Interviewer: Which surface does this minibinder cover on its target, a DUF4440 domain-containing protein from Janthinobacterium?

The target reads: MLACAAFCLQADAAEPTLEATIVALDAKAFDAFNHCADAGRLQEHASYFARDVEFYHDQGGVTWNRDAMLANTQQHVCGKFRREIVAGSQRVYPIQDFGAIEQGSHRFCQFDTGSCDGLADFTIIWKQSPAGWHMTRVLSYGHRANK

The 94-residue starting binder reads: QMTLKEARDLMKELIEKLEKAVENGSEEAEELVEQLEEVLEELKEFMKETGDDEDGEMEFDLDNEEKNDNKELRRIIRKLKKVLYKTIFLLFLP

A model of the two together, with the target as the first chain:
């Protein structure tokens, strides 16, 4: 048995960058958000958040946990708005021994008109654990008209 | 479906929330307060002029304004829907 074979088994897998990982997680989480009027999709969106996530909104104040955040989403968003990232806006930074910082800008578009009237900036603190990646803090700010 | 009373009460509630943002210096919220107050006054006049709906129990379709038979009500609903979506964005969207 050649010792070389054991090293070759580990060396073949390319790991995605942290940026690619977080961008993909964001896309999946907010694809679920964008379809949250459909059965099961709000709960799928919820699965990307810690139970004790805190949401800091510059105009709307603080939401203190996942259940409250999802109630607001169900009441005000599902079936009415979709979120899209401003192309090229995402930045991702590691948090040593914890997870990642994601920064970016996004706009919100109405389903019934197709109009994308609102723009905001965001910062998300992602935590990595054995159970996967979860959003723990979401900061949303600079809410303004998109033009 | 929503009643006229529920729409009136919702607008008053949103004005209160927006006024807190105004106190913190939000010019966007100030503009929305003015717009909501205008729609609220138009709705109150509509309820008053119809005579039969003093308690605001008439129902209407907010999402599909064309399904409402009354022309003046459809106009008010269009204005309400616009300002409501801007308010939801400003206060509740991530």
């Amino acid at each position: 048995m050649l010792a070389c074979a054991a090293f070759c088994l580990q060396a073949d897998a390319a790991e995605p960058t942290l940026e690619a990982t977080i961008v993909a997680l964001d896309a999946k989480a907010f694809d679920a958000f964008n379809h949250c009027a459909d059965a099961g999709r709000l709960q799928e969106h919820a699965s990307y958040f810690a139970r004790d996530v805190e949401f800091y909104h510059d105009q709307g104040g603080v939401t203190w946990n996942r259940d409250a955040m999802l109630a607001n989403t169900q009441q005000h968003v599902c079936g009415k708005f979709r979120r899209e990232i401003v192309a090229g806006s995402q930045r991702v930074y590691p948090i040593q021994d914890f997870g990642a910082i994601e920064q970016g800008s996004h706009r919100f578009c109405q389903f019934d008109t197709g109009s994308c009237d609102g723009l905001a900036d965001f910062t998300i603190i992602w935590k990595q654990s054995p159970a996967g990646w979860h959003m723990t803090r979401v900061l949303s700010y600079g809410h303004r008209a998109n033009k | 479906q929503m009643t006229l009373k529920e729409a009136r009460d919702l607008m008053k509630e949103l004005i209160e929330k927006l006024e807190k943002a105004v106190e913190n210096g939000s010019e966007e919220a100030e503009e929305l307060v003015e717009q909501l107050e205008e729609v609220l006054e138009e709705l109150k006049e509509f309820m008053k002029e119809t005579g039969d709906d003093e308690d605001g129990e008439m129902e209407f379709d907010l999402d599909n304004e064309e399904k409402n038979d009354n022309k003046e009500l459809r106009r008010i609903i269009r204005k309400l829907k616009k300002v409501l979506y801007k308010t939801i964005f400003l206060l509740f969207l991530p």

Designer: It covers a patch of helices and strands rich in phenylalanine and histidine. The binder's third helix lies against target Gln59, His76 and Phe81, and its tail reaches target Phe33, Phe55 and Phe108. All structures and binding effects here come from prediction, with none measured at the bench.

Interviewer: What happens with the binder edits L91I and P94Y?

Designer: Leu91 touches target Gln59, and Pro94 rests on target Phe33, Phe55 and Phe108. The mutant is predicted to bind better and becomes the working design. Tyr94 reaches target Phe30, Phe49 and Met69 and hydrogen-bonds to His45, while Ile91 adds target Gly60 and a backbone hydrogen bond to His57. Filling this aromatic pocket probably helps, though either edit could contribute.

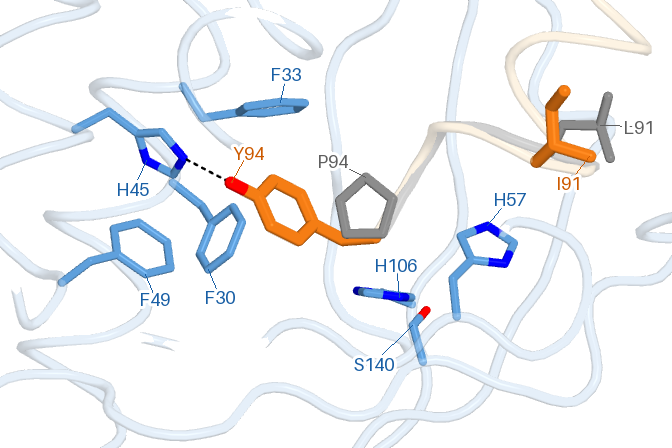
P94Y and L91I, with old side chains gray, new ones orange, and target residues including Phe30, His45 and His57 blue. These views use one predicted model apiece and draw its polar contacts as dashes; the text counts only contacts that most of the models share.

Interviewer: And L14T, F92D and L93R?

Designer: Leu14 grazes target His76, Phe92 lies against it, and Leu93 meets target Val77, Phe81 and Phe108. These edits are predicted to diminish binding sharply. No reliable complex emerges, plausibly because charges suit these largely nonpolar contacts poorly.

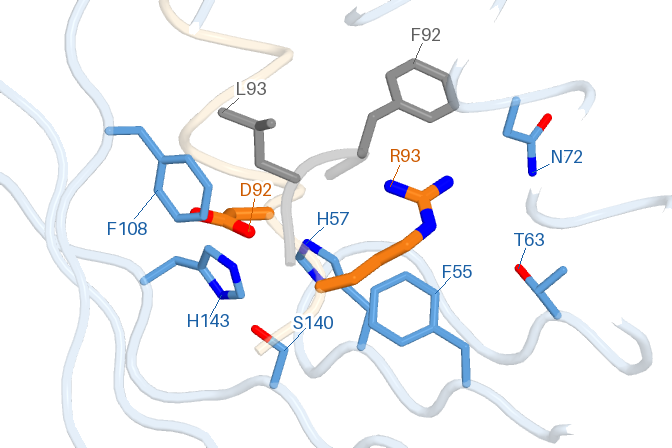
L93R and F92D laid onto the earlier pose, near target His57, Asn72 and Phe108.

Interviewer: What about L10F with L90I?

Designer: Leu10 brushes target His76, while Leu90 touches target Gln59 and bonds through its backbone to His57. The mutant is predicted to bind far worse. Its placement is uncertain, so contacts cannot explain why.

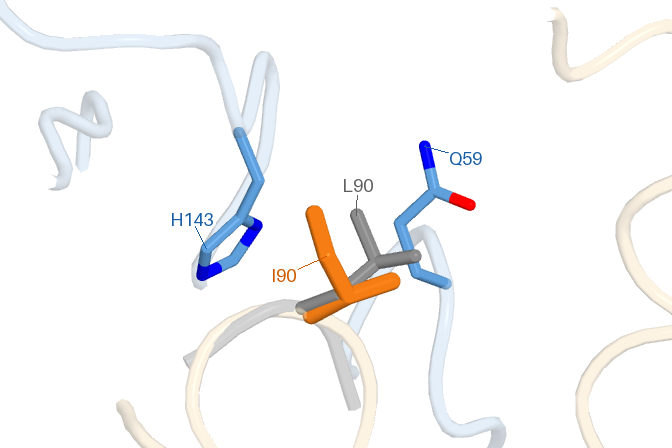
L90I beside target Gln59 and His143.

Interviewer: How do F89W and I91D fare?

Designer: Phe89 nestles among target Phe108, Gly118, Leu119, His143 and Arg144, and Ile91 covers target Gln59 and Gly60. The pair is predicted to diminish binding greatly, leaving no dependable pose. Tryptophan may be too bulky, or aspartate costly to bury.

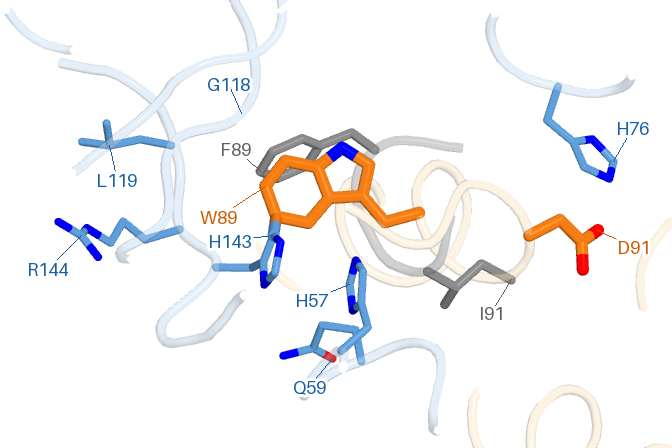
F89W and I91D with target Gln59, Gly118 and His143.

Interviewer: Suppose the edits are S26M and L90A.

Designer: Ser26 hydrogen-bonds to target Gln59, which Leu90 also touches. This mutant is predicted to bind much worse and has no settled position. Either edit might remove support around that glutamine.

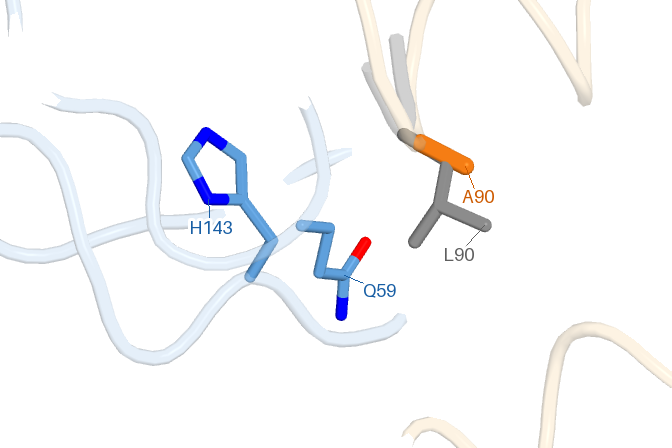
L90A near target Gln59 and His143.

Interviewer: What comes of F89I, I91S and Y94W?

Designer: Phe89 lies by target Gly118, Ile91 by target Gln59, and Tyr94 in the aromatic pocket. Together the edits are predicted to diminish binding severely. Without a trustworthy pose, I can only suggest lost packing at 89 and 91 or crowding at 94.

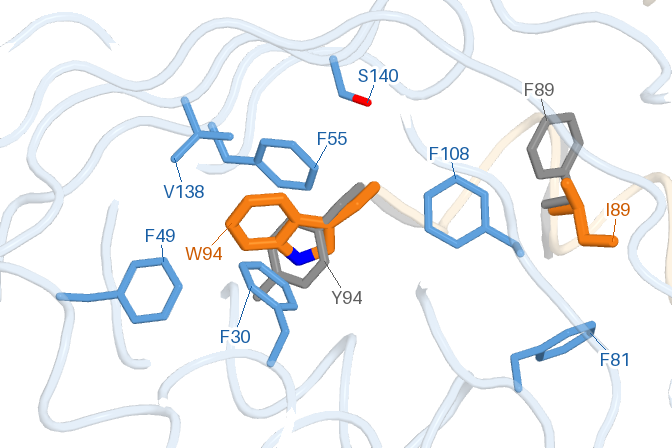
Y94W and F89I among target Phe30, Phe55, Phe81 and Phe108.

Interviewer: And L14R, F89L and L90K?

Designer: Leu14 skims target His76, Phe89 contacts target Phe108 and His143, and Leu90 meets target Gln59. The result is predicted to bind far worse, with no clear docking arrangement. Losing the ring or adding positive charges could be responsible.

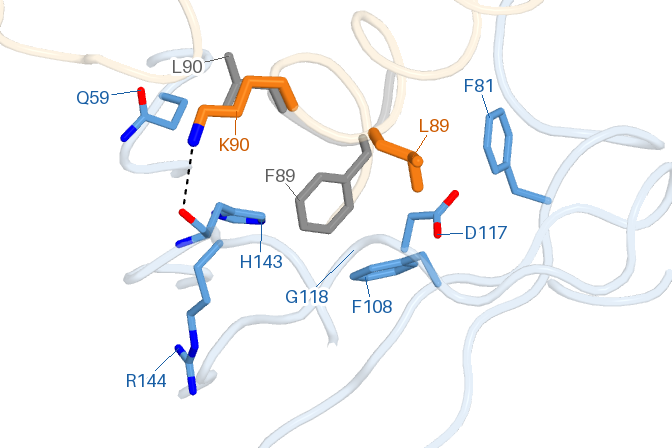
F89L and L90K with target Gln59, Phe108 and Arg144.

Interviewer: What do L62V and F92Y do?

Designer: Leu62 has no lasting target contact, and Phe92 leans on target His76. They are predicted to boost binding, so both enter the working design. Tyr92 keeps His76 and adds target Asn72, although Tyr94 loses its backbone bond to target Ser140. A hydroxyl-bearing ring may suit this polar edge, but an indirect effect of Val62 remains possible.

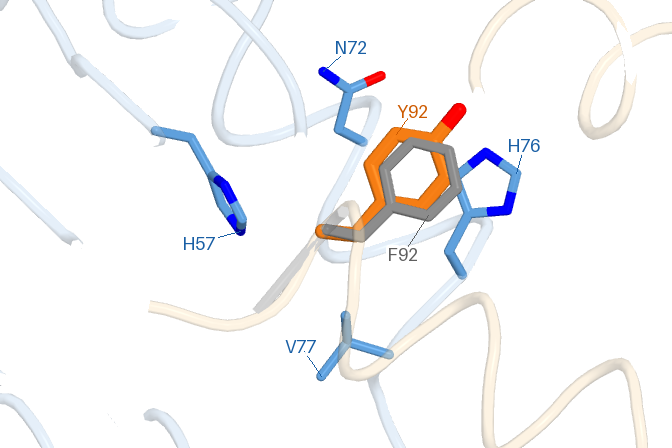
F92Y beside target Asn72 and His76.

Interviewer: How about F60I with L93T?

Designer: Binder Phe60 makes no steady contact. Leu93 touches target Val77, Phe81 and Phe108, with backbone bonds to His57 and His143. The mutant is predicted to bind better and becomes the working design. Thr93 keeps all but the His143 bond. Phe89 gains target Phe81 and Tyr94 gains target Phe108, while Ile88 loses target His76 and Tyr92 loses target Asn72. A smaller residue at 93 may let neighboring rings settle, though neither edit is isolated.

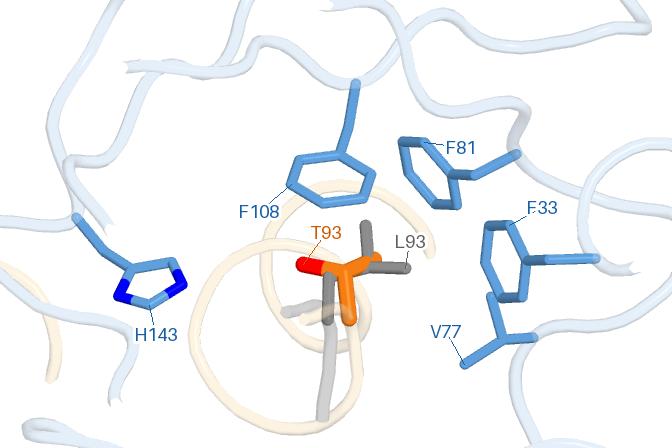
L93T against target Val77, Phe81 and Phe108.

Interviewer: What follows from V22A, D63Q and E65P?

Designer: Val22 and Glu65 have no regular partner on the target, and Asp63 grazes target Asp112. The trio is predicted to boost binding and joins the working design. Gln63 still only brushes Asp112, and Tyr92 regains target Asn72. Removing negative charge near an aspartate might help, but the contacts explain little.

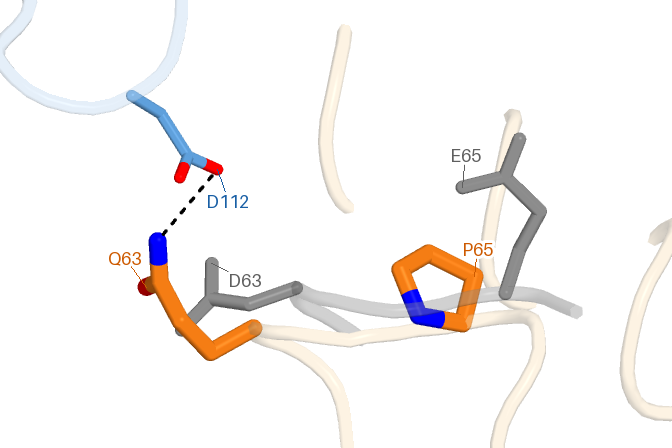
D63Q and E65P with target Asp112.

Interviewer: And A21P, Y85H and I91H?

Designer: Ala21 skims target Gln59, Tyr85 covers target Lys80, Phe81 and Gln110, and Ile91 bonds through its backbone to target His57. This mutant is predicted to bind far worse. Both histidines find hydrogen bonds, but His85 loses Lys80 and His91 loses His57. Pro21 presses on Gln59, yet may distort the binder's first helix.

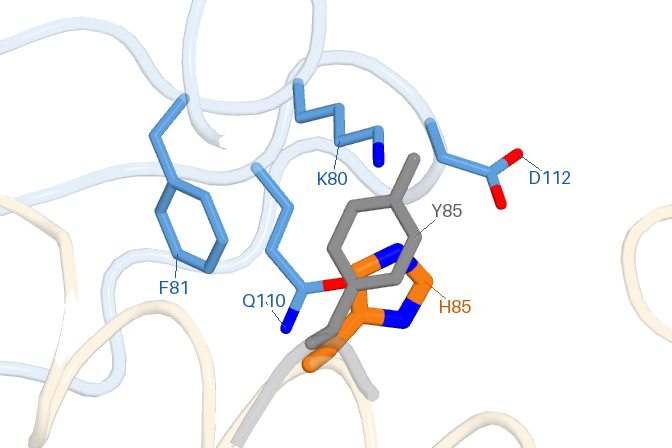
Y85H beside target Lys80, Phe81 and Gln110.

Interviewer: Where do L14F, A21G and Y94F lead?

Designer: Leu14 now lacks a steady contact, Ala21 brushes target Gln59, and Tyr94 hydrogen-bonds to target His45. The edits are predicted to diminish binding. Phe14 reaches target His76 and Phe94 still fills the pocket, but the His45 bond disappears, as does Ile91's bond to target His57. The hydroxyl may matter, although glycine could also loosen the first helix.

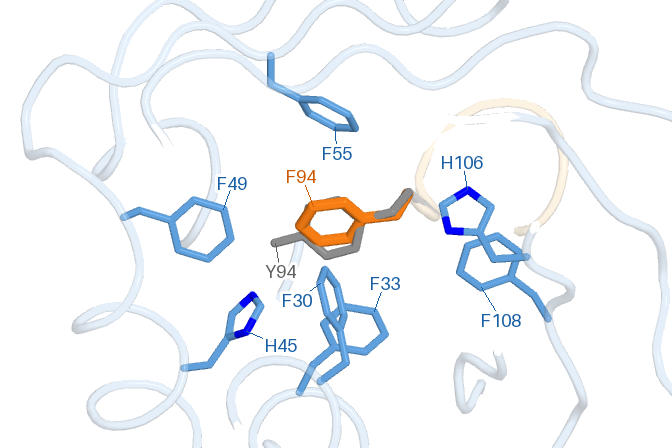
Y94F among target Phe30, Phe33, His45 and Phe49.

Interviewer: What about F89L with Y94M?

Designer: Phe89 reaches target Phe108, Leu119, His143 and Arg144, and Tyr94 reaches target Phe33, His45 and Phe49. The mutant is predicted to bind much worse. Leu89 and Met94 each lose those contacts while keeping a few others, suggesting that hydrophobicity cannot substitute for a ring's shape.

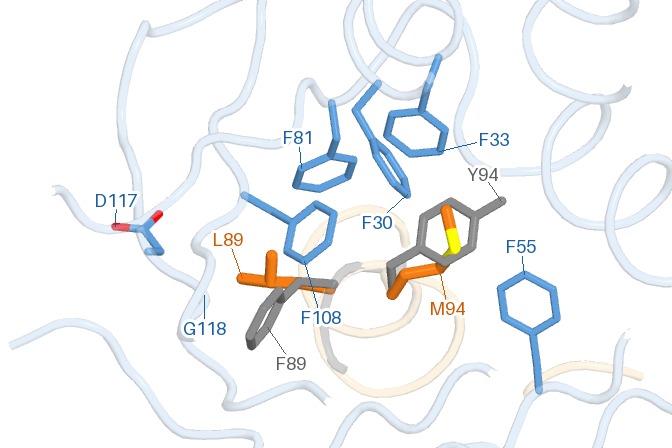
Y94M and F89L with target Phe30, Phe55, Phe81 and Gly118.

Interviewer: And Y92S with Y94N?

Designer: Tyr92 rests on target Asn72 and His76, and Tyr94 occupies the aromatic pocket. Replacing both is predicted to diminish binding drastically. No convincing pose remains, probably because small polar groups cannot cover the same surface.

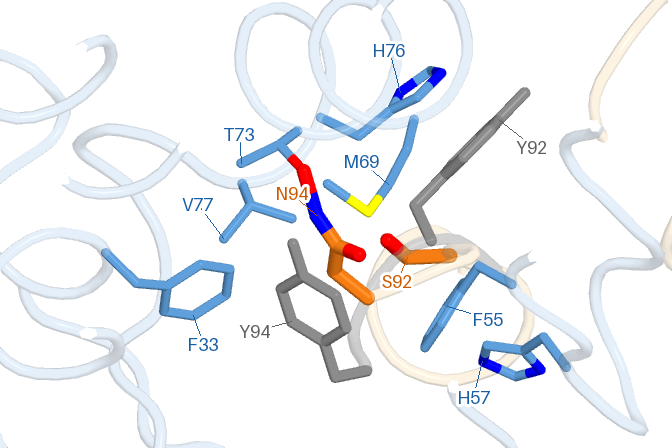
Y94N and Y92S near target Phe33, Phe55 and His76.

Interviewer: How do E13A, K17P and Y85L turn out?

Designer: Glu13 and Lys17 make no persistent contact, while Tyr85 lies on target Lys80, Phe81 and Gln110. The mutant is predicted to bind worse. Leu85 keeps those partners, but Tyr92 loses target Asn72, and Tyr94's backbone trades target His106 for Ser140. Either the missing ring or a proline within a helix could be the cost.

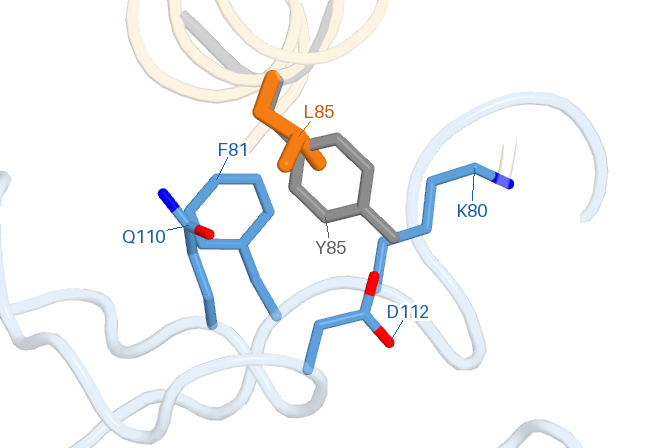
Y85L against target Lys80, Phe81 and Gln110.

Interviewer: What if the edits are E13D and Y85F?

Designer: Glu13 has no steady partner, and Tyr85 covers that same patch around target Phe81. The pair is predicted to diminish binding. Phe85 preserves the packing, while Tyr92 loses target Asn72. Tyrosine may better suit the partly polar surroundings, or aspartate may weaken the helix; the contacts do not decide.

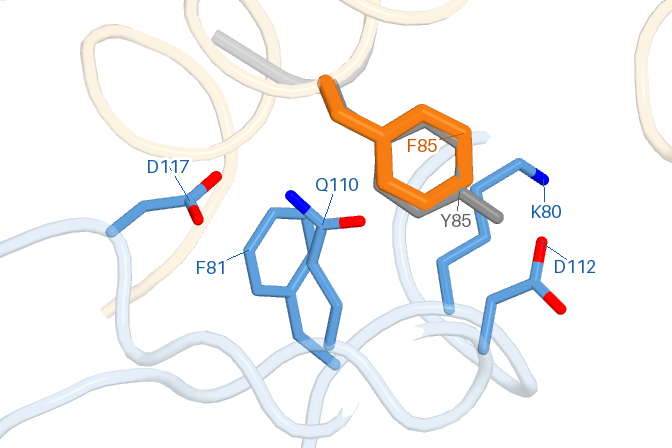
Y85F with target Lys80, Phe81 and Gln110.

Interviewer: And L14Y, F89Q and L90A?

Designer: Leu14 has no stable contact, Phe89 spans target Phe81 to Arg144, and Leu90 touches target Gln59. This mutant is predicted to bind worse. Tyr14 hydrogen-bonds to target His76 and Gln89 to the backbone of target Phe108. However, Gln89 misses target Leu119, His143 and Arg144, and Ala90 hardly reaches Gln59, so lost packing seems to outweigh the new bonds.

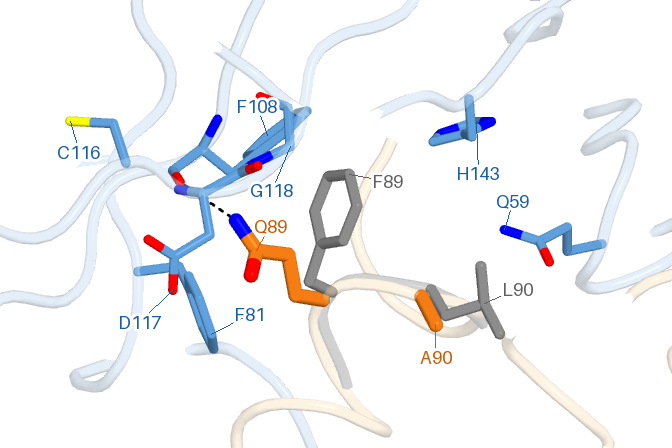
F89Q and L90A near target Gln59, Phe108 and Gly118.

Interviewer: What happens with Q63S and L90H?

Designer: Gln63 grazes target Asp112, and Leu90 sits against target Gln59. The edits are predicted to diminish binding sharply. His90 hydrogen-bonds to Gln59, but Phe89, Tyr92 and Tyr94 lose target Arg144, Asn72 and His106, respectively. The binding segment may shift, though that hardly explains so large a drop.

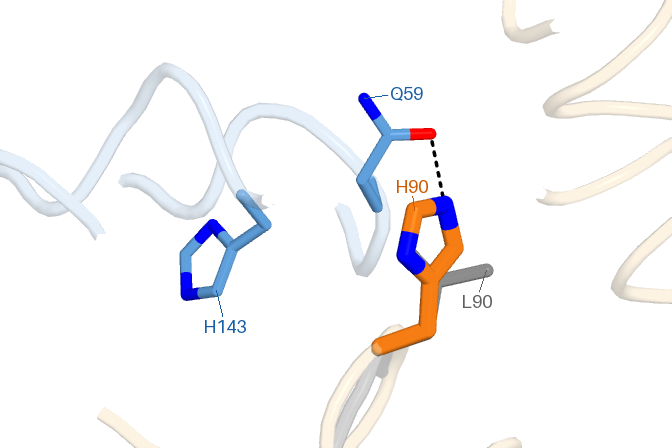
L90H beside target Gln59 and His143.

Interviewer: Which design is best overall?

Designer: The working design carrying V22A, F60I, L62V, D63Q, E65P, L91I, F92Y, L93T and P94Y. It is predicted to bind far better than the start, with a confidently modelled interface.

Its sequence is: QMTLKEARDLMKELIEKLEKAAENGSEEAEELVEQLEEVLEELKEFMKETGDDEDGEMEIDVQNPEKNDNKELRRIIRKLKKVLYKTIFLIYTY

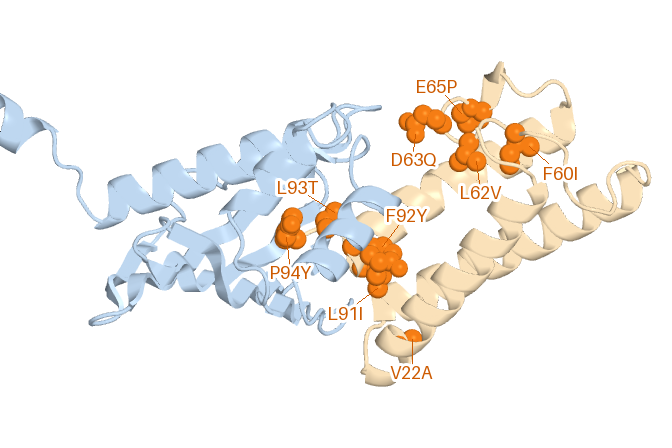
The whole final complex, with the target pale blue, the binder pale orange, and side chains that differ from the start as orange spheres.

Interviewer: So what does this target want from a binder?

Designer: The predictions favor an aromatic helix end and tail. Tyrosine at binder position 94 fills the target's phenylalanine pocket and bonds to His45, phenylalanine at 89 fits by target Phe108 and His143, and tyrosines at 85 and 92 cover the more polar edges. They also favor Leu90, Ile91 and Ser26 around target Gln59, with a compact Thr93 whose backbone bonds to target His57. Binder Ile88 and the salt bridge from binder Lys81 to target Asp112 complete the interface, though no edit probes them.

Mutants that shrink or enlarge those rings, put charges at 90 to 93, or place proline in the first helix are predicted to bind worse. Because the edits come in groups, these are tendencies, but the predictions generally favor keeping close packing over trading it for a new hydrogen bond.